Q: The site holds a lone tryptophan, in a loop beside an aspartate and near a glutamate-rich helix. It belongs to a DUF3788 domain-containing protein from Bacillota, and the binder is a nanobody.

Target: MMVNELNQEELESIIGKKKTKLFKKLNSQIHRFYQLDELWCTGGKNWDYEYKIKSKSKSFCSFLFKENVLGFMIIFGKDERVSVEEKRLQFSKEILEKYDNASTFHDGKWVLFEINSDNLNDQFLKLLEIKRKPNVK

Starting nanobody: DVQLVESGGGVVQPGGSLRLSCVASGYLSSHTSNGWYRQAPGKEREKVAHITFKGNTNYADSAKGRFTISRDESKNTVYLQMNSLRPEDTAAYYCRAYDADTGTSYWGQGTLVTVSS

Predicted starting complex, target first:
């Protein structure tokens, strides 16, 4: 269900100041390279809120929020999974472990990362390039 | 219009307990979260406890194990049970409601808690 954009005070109340800064940093990096639609929703069964970034009605990525947890979800379709296999050597062991262990459903492979630092942000951006070429330098 | 009224503050000795209440009037959506915040003189306001619209809670490190946030939706009331109080808990305590459907925060006027011998 759609909700309004969460203000900073509410974000900090859920995930804390550190993870709020991590969310804003990665989100800012994504928006620097991609001009896509965004939507705030109530989360699914295991999350309070979801911030979705969409490309023409299809999921590009999303951020997920619950008590002290910041999640980052990328859903890889069939052609995108082929591309990941072609480019496997470009990704760190940590990224590939999460990718390989994620479940595949009829709408794609749902790969969830828990964000605790910014050390994988460049890797996340590389994964997003598989879904869509950056349109801003 | 939404109004929040805190009560239950007062003076208590170290090691004592207090229960704060926050009664809401007016309309708040089912996607409303609640929190308790405090501000001592000369300090920034800080989160003490937060409860999401789904009932998930989190606490500041200074409050963990001593304070409990709870909500009684039938009474439109949010509580903060404060146990094992310390002098450093002395502050004005404010309740907050955040309605995610509108993005609006509502604040109470505050209730004073003083912990001293």

How are the candidates judged?

A: Each is compared with the parent, the best design so far. All structures and binding outcomes are computed, not measured. Substitutions are in the nanobody, numbered sequentially along its chain.

Q: Could S33->G in CDR1 boost predicted affinity?

A: No, it is predicted to reduce binding. S33 hydrogen-bonds to the target's helical E10, and glycine has no hydroxyl to offer. The candidate cannot be placed reliably on the target.

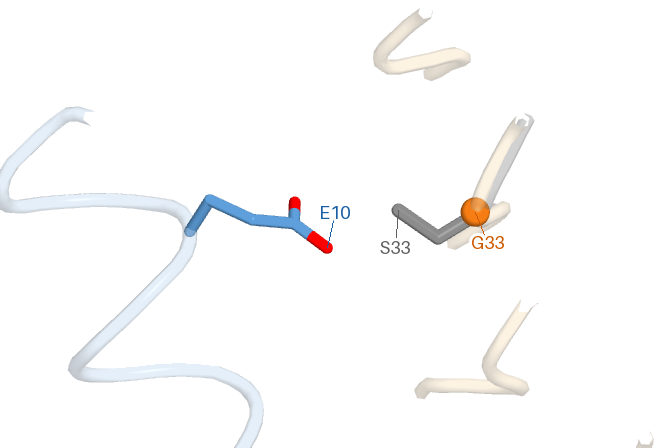
S33->G beside target E10, with the old side chain gray, the new one orange and target residues blue. In every panel, a dashed line is a polar contact in that particular model; a bond that most other predictions lack is treated as absent in the text.

Q: If H50->Y/Y98->R were the only difference from the parent, would binding stay the same?

A: No, predicted binding drops sharply. H50 in CDR2 hydrogen-bonds to target E10 and rests against S13. Y98 in CDR3 bonds to the target's E5 backbone and lies against L6 and E10. No dependable pose emerges, and either substitution could be responsible.

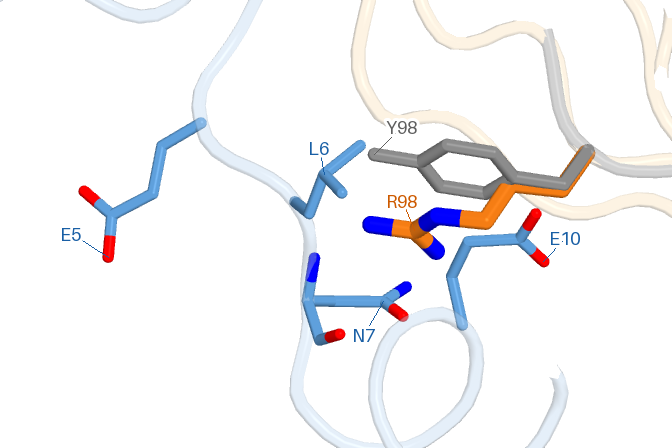
Y98->R overlaid on the parent's pose, with target E5, L6, N7 and E10.

Q: Is S33->T/N58->H deleterious?

A: Yes, severely, in the prediction. Threonine keeps a hydroxyl but adds a methyl near target E10. Histidine replaces a CDR2 amide that bonds to the backbone of target S13 and I14 and touches E67. Crowding at either spot is plausible, but the pose is uncertain.

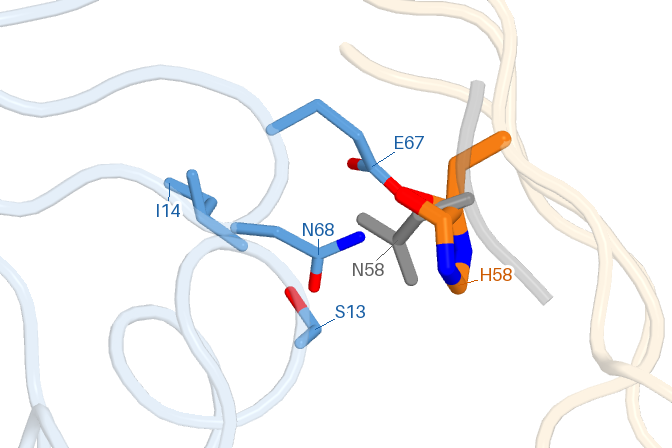
N58->H with target S13, I14, E67 and N68.

Q: What is the verdict on A100->P/G103->A in CDR3?

A: A predicted hindrance. A100 nestles against target V3 and Y49 and makes a backbone hydrogen bond with N4, while G103 only grazes N4 and N7. Proline lacks a backbone NH, and both substitutions restrict the loop, which may explain why no clear pose forms.

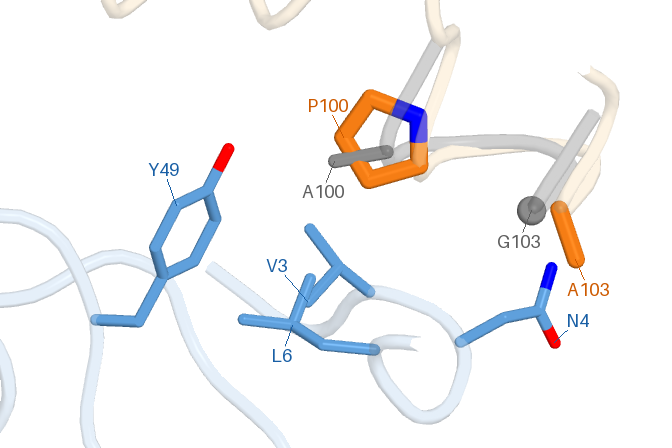
A100->P/G103->A with target V3, N4, L6 and Y49.

Q: Does N56->R/D101->A give the target a stronger partner?

A: Yes, a much stronger one in the model. N56 in CDR2 hydrogen-bonds to target D48. Arginine forms salt bridges with D48 and E67, lies against the tryptophan, W47, and bonds to the K45 backbone. Nearby, the binder's N58 trades its E67 contact for a bond to N68.

CDR3 position 101 hardly meets the target either way, though removing an acid may suit this acidic surface. The contacts point to arginine, but neither substitution is tested alone. This candidate becomes the parent.

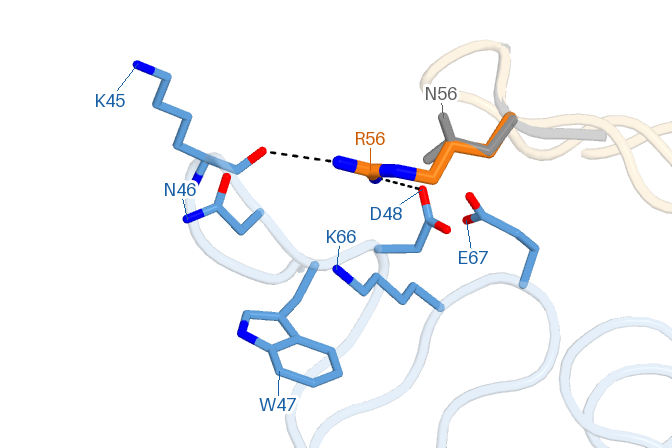
N56->R with target K45, W47, D48 and E67.

Q: Would Y98->L be worth keeping?

A: No, predicted binding declines steeply, with no trustworthy pose. In this parent, tyrosine covers target L6, N7 and E10 and bonds to the E5 backbone. Leucine has neither ring nor hydroxyl, so hydrophobicity alone seems insufficient.

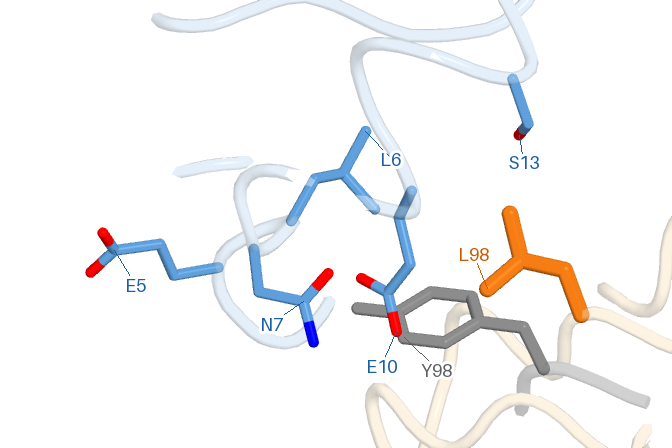
Y98->L with target E5, L6, N7 and E10.

Q: Could R56->K/R96->Y boost modelled affinity?

A: No, it is expected to reduce binding greatly. Lysine keeps the charge but only brushes the target's loop, losing arginine's salt bridges and W47 contact. In CDR3, tyrosine swaps R96's salt bridges to target E9 and E10 for a hydrogen bond to E10. The binder's T52 also loses its bond to D48. Both acidic patches lose a partner, so the blame cannot be divided.

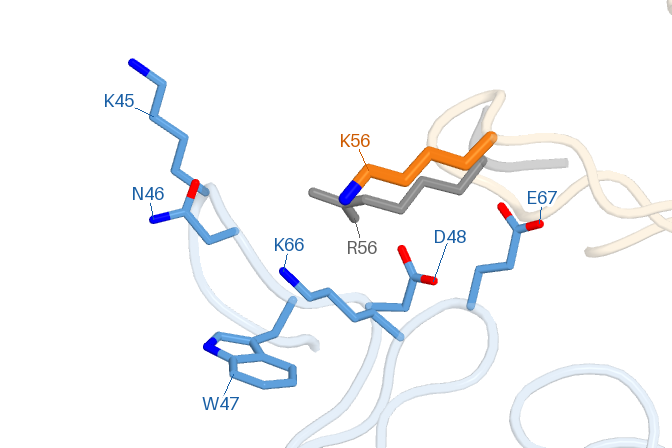
R56->K with target K45, N46, W47, D48 and E67.

Q: With K54->N/Y98->L, would binding stay the same?

A: No, it is expected to fall a long way, and the pose is unresolved. K54 in CDR2 bonds to the backbone of target G43, G44 and W47, which a shorter, neutral asparagine might not manage. But Y98->L is very costly alone, so this says little about position 54.

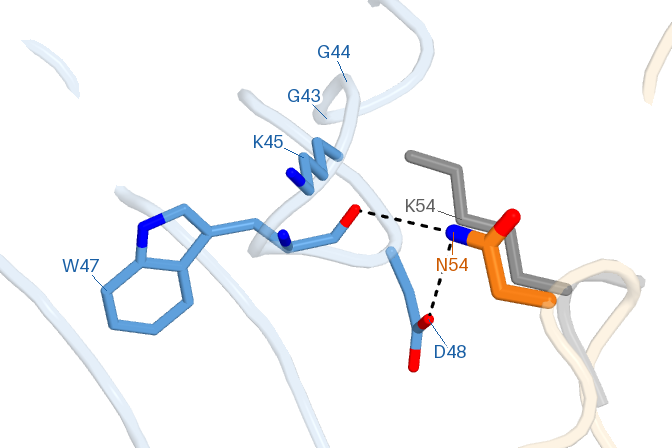
K54->N with target G43, G44, W47 and D48.

Q: Is Y98->E deleterious?

A: Yes, by the prediction. Glutamate hydrogen-bonds to target N7 but gives up the E5 and L6 contacts and puts negative charge beside E10. The binder's R96 also loses its salt bridge to E9. Gains elsewhere, including a bond from binder S33 to target Y49, apparently fail to compensate.

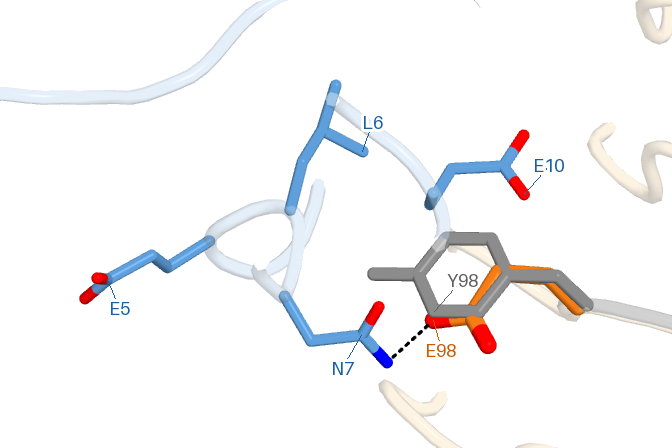
Y98->E with target E5, L6, N7 and E10.

Q: Is S105->G a help, a hindrance or neither?

A: A computed hindrance. In this parent, S105 in CDR3 hydrogen-bonds to target N7, whereas glycine makes no lasting contact. Losing the hydroxyl, or loosening the loop, could account for it.

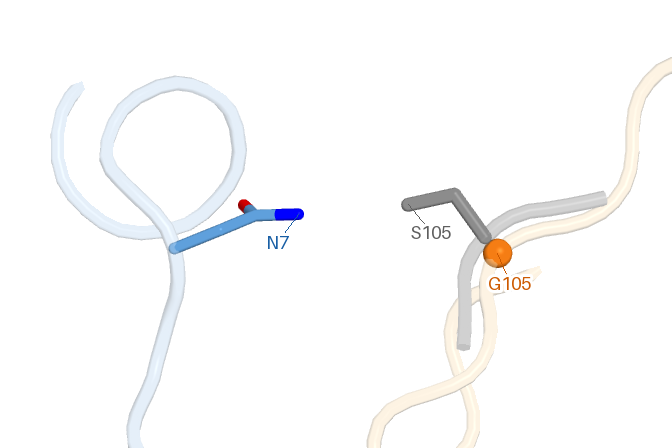
S105->G with target N7.

Q: Does S33->R make a stronger partner?

A: No, a far weaker one is predicted, with no reliable placement. Arginine complements target E10 in charge, but probably cannot fit where serine bonds to it. Together with the glycine result, this suggests the position needs something both small and polar.

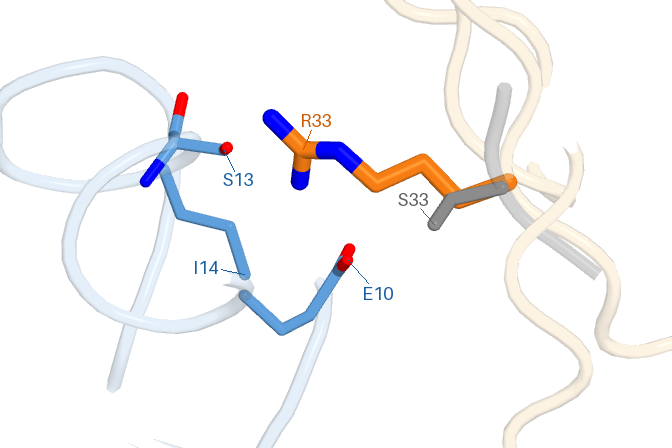
S33->R with target E10, S13 and I14.

Q: Would T52->S in CDR2 be worth keeping?

A: Yes, modelled binding improves. Serine keeps the hydrogen bond to target D48 while shedding threonine's methyl and its packing there. The binder's H50 now leans on E10, and its N58 regains E67 contact but loses bonds to I14 and N68. The smaller residue may let its neighbours settle closer. This is the new parent.

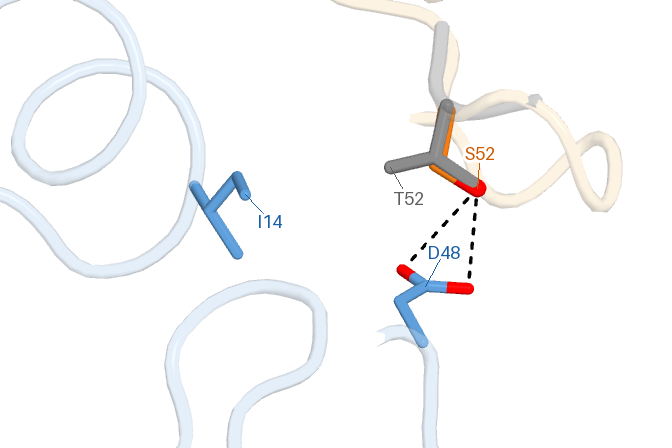
T52->S with target I14 and D48.

Q: Could S52->N boost computed affinity?

A: No, it is predicted to cut binding heavily. Asparagine still bonds to target D48, but the binder's F53 and K54 stop packing against D48, and its R56 stops packing against E67. The larger side chain seems to push CDR2 away, so keeping the hydrogen bond is not enough.

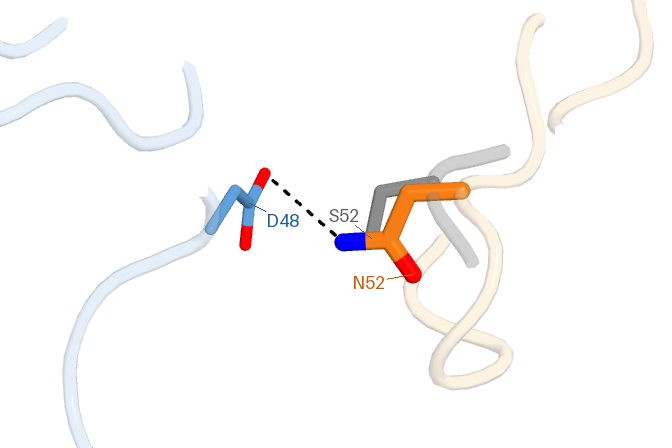
S52->N with target D48.

Q: With H31->T in CDR1, would binding stay the same?

A: No, it is predicted to increase. Histidine rests on target T42, while threonine sits against V3. A compact, branched side chain may suit valine, though this exchange of contacts does not fully explain the gain. The candidate takes over as parent.

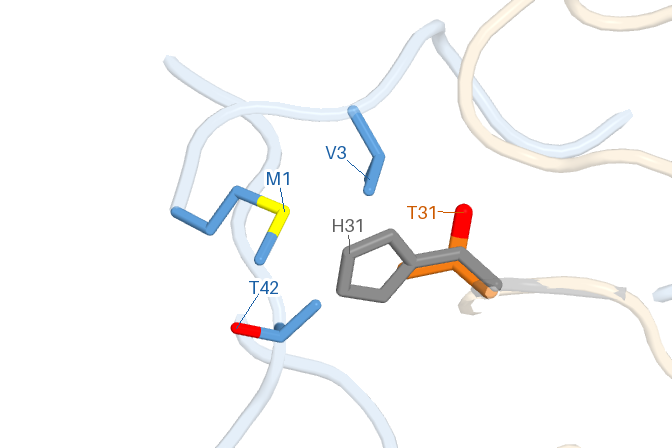
H31->T with target M1, V3 and T42.

Q: Is N58->Q/G103->S deleterious?

A: Yes, according to the model. The longer glutamine shifts its backbone bond from target S13 to I14 and touches N68 as well as E67. Serine adds a bond to the target's E5 backbone. However, the binder's T102 loses its backbone bond to N4, and its H50 stops packing on E10. The new contacts may come at the expense of better ones, though neither substitution is isolated.

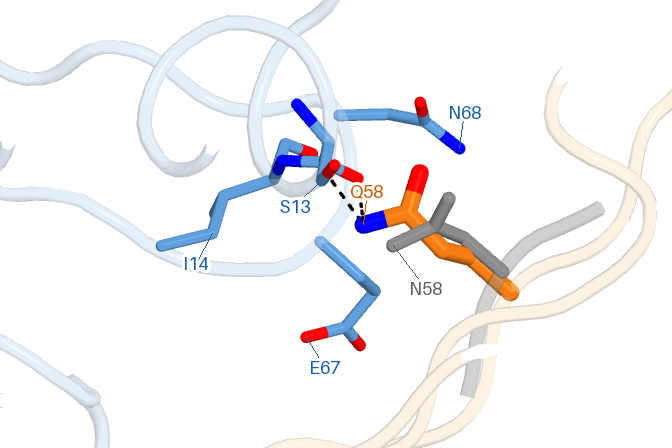
N58->Q with target S13, I14, E67 and N68.

Q: Which design comes out best overall?

A: The one carrying H31->T/T52->S/N56->R/D101->A. It has a confidently modelled interface and is predicted to bind far better than the start.

Final nanobody: DVQLVESGGGVVQPGGSLRLSCVASGYLSSTTSNGWYRQAPGKEREKVAHISFKGRTNYADSAKGRFTISRDESKNTVYLQMNSLRPEDTAAYYCRAYDAATGTSYWGQGTLVTVSS

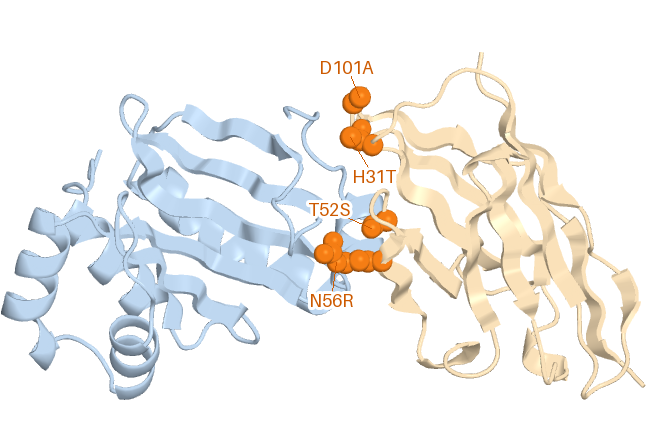
The final complex, with the target pale blue, the binder pale orange and side chains that differ from the start as orange spheres.

Q: What does this target want from a binder?

A: The predictions favor positive and hydrogen-bonding partners for two acidic patches. At the target's E9 and E10, the binder uses R96, H50 and a small polar S33, with framework R45 adding a salt bridge. At the target's D48 and E67, it uses R56, which also lies against W47, and a compact S52, while K54 holds the adjoining loop backbone.

Along the target's N-terminal stretch, the predictions favor tyrosine's ring and hydroxyl at binder position 98, threonine at 31 and serine at 105, with backbone bonds from A100 and T102 to target N4.

They disfavor extra bulk at 33 or 52, glycine at 33 or 105, and leucine or an acid at 98. Replacing the binder's H50, K54, R56, N58, R96, A100 or G103 also fares poorly, but the evidence there comes only from paired substitutions.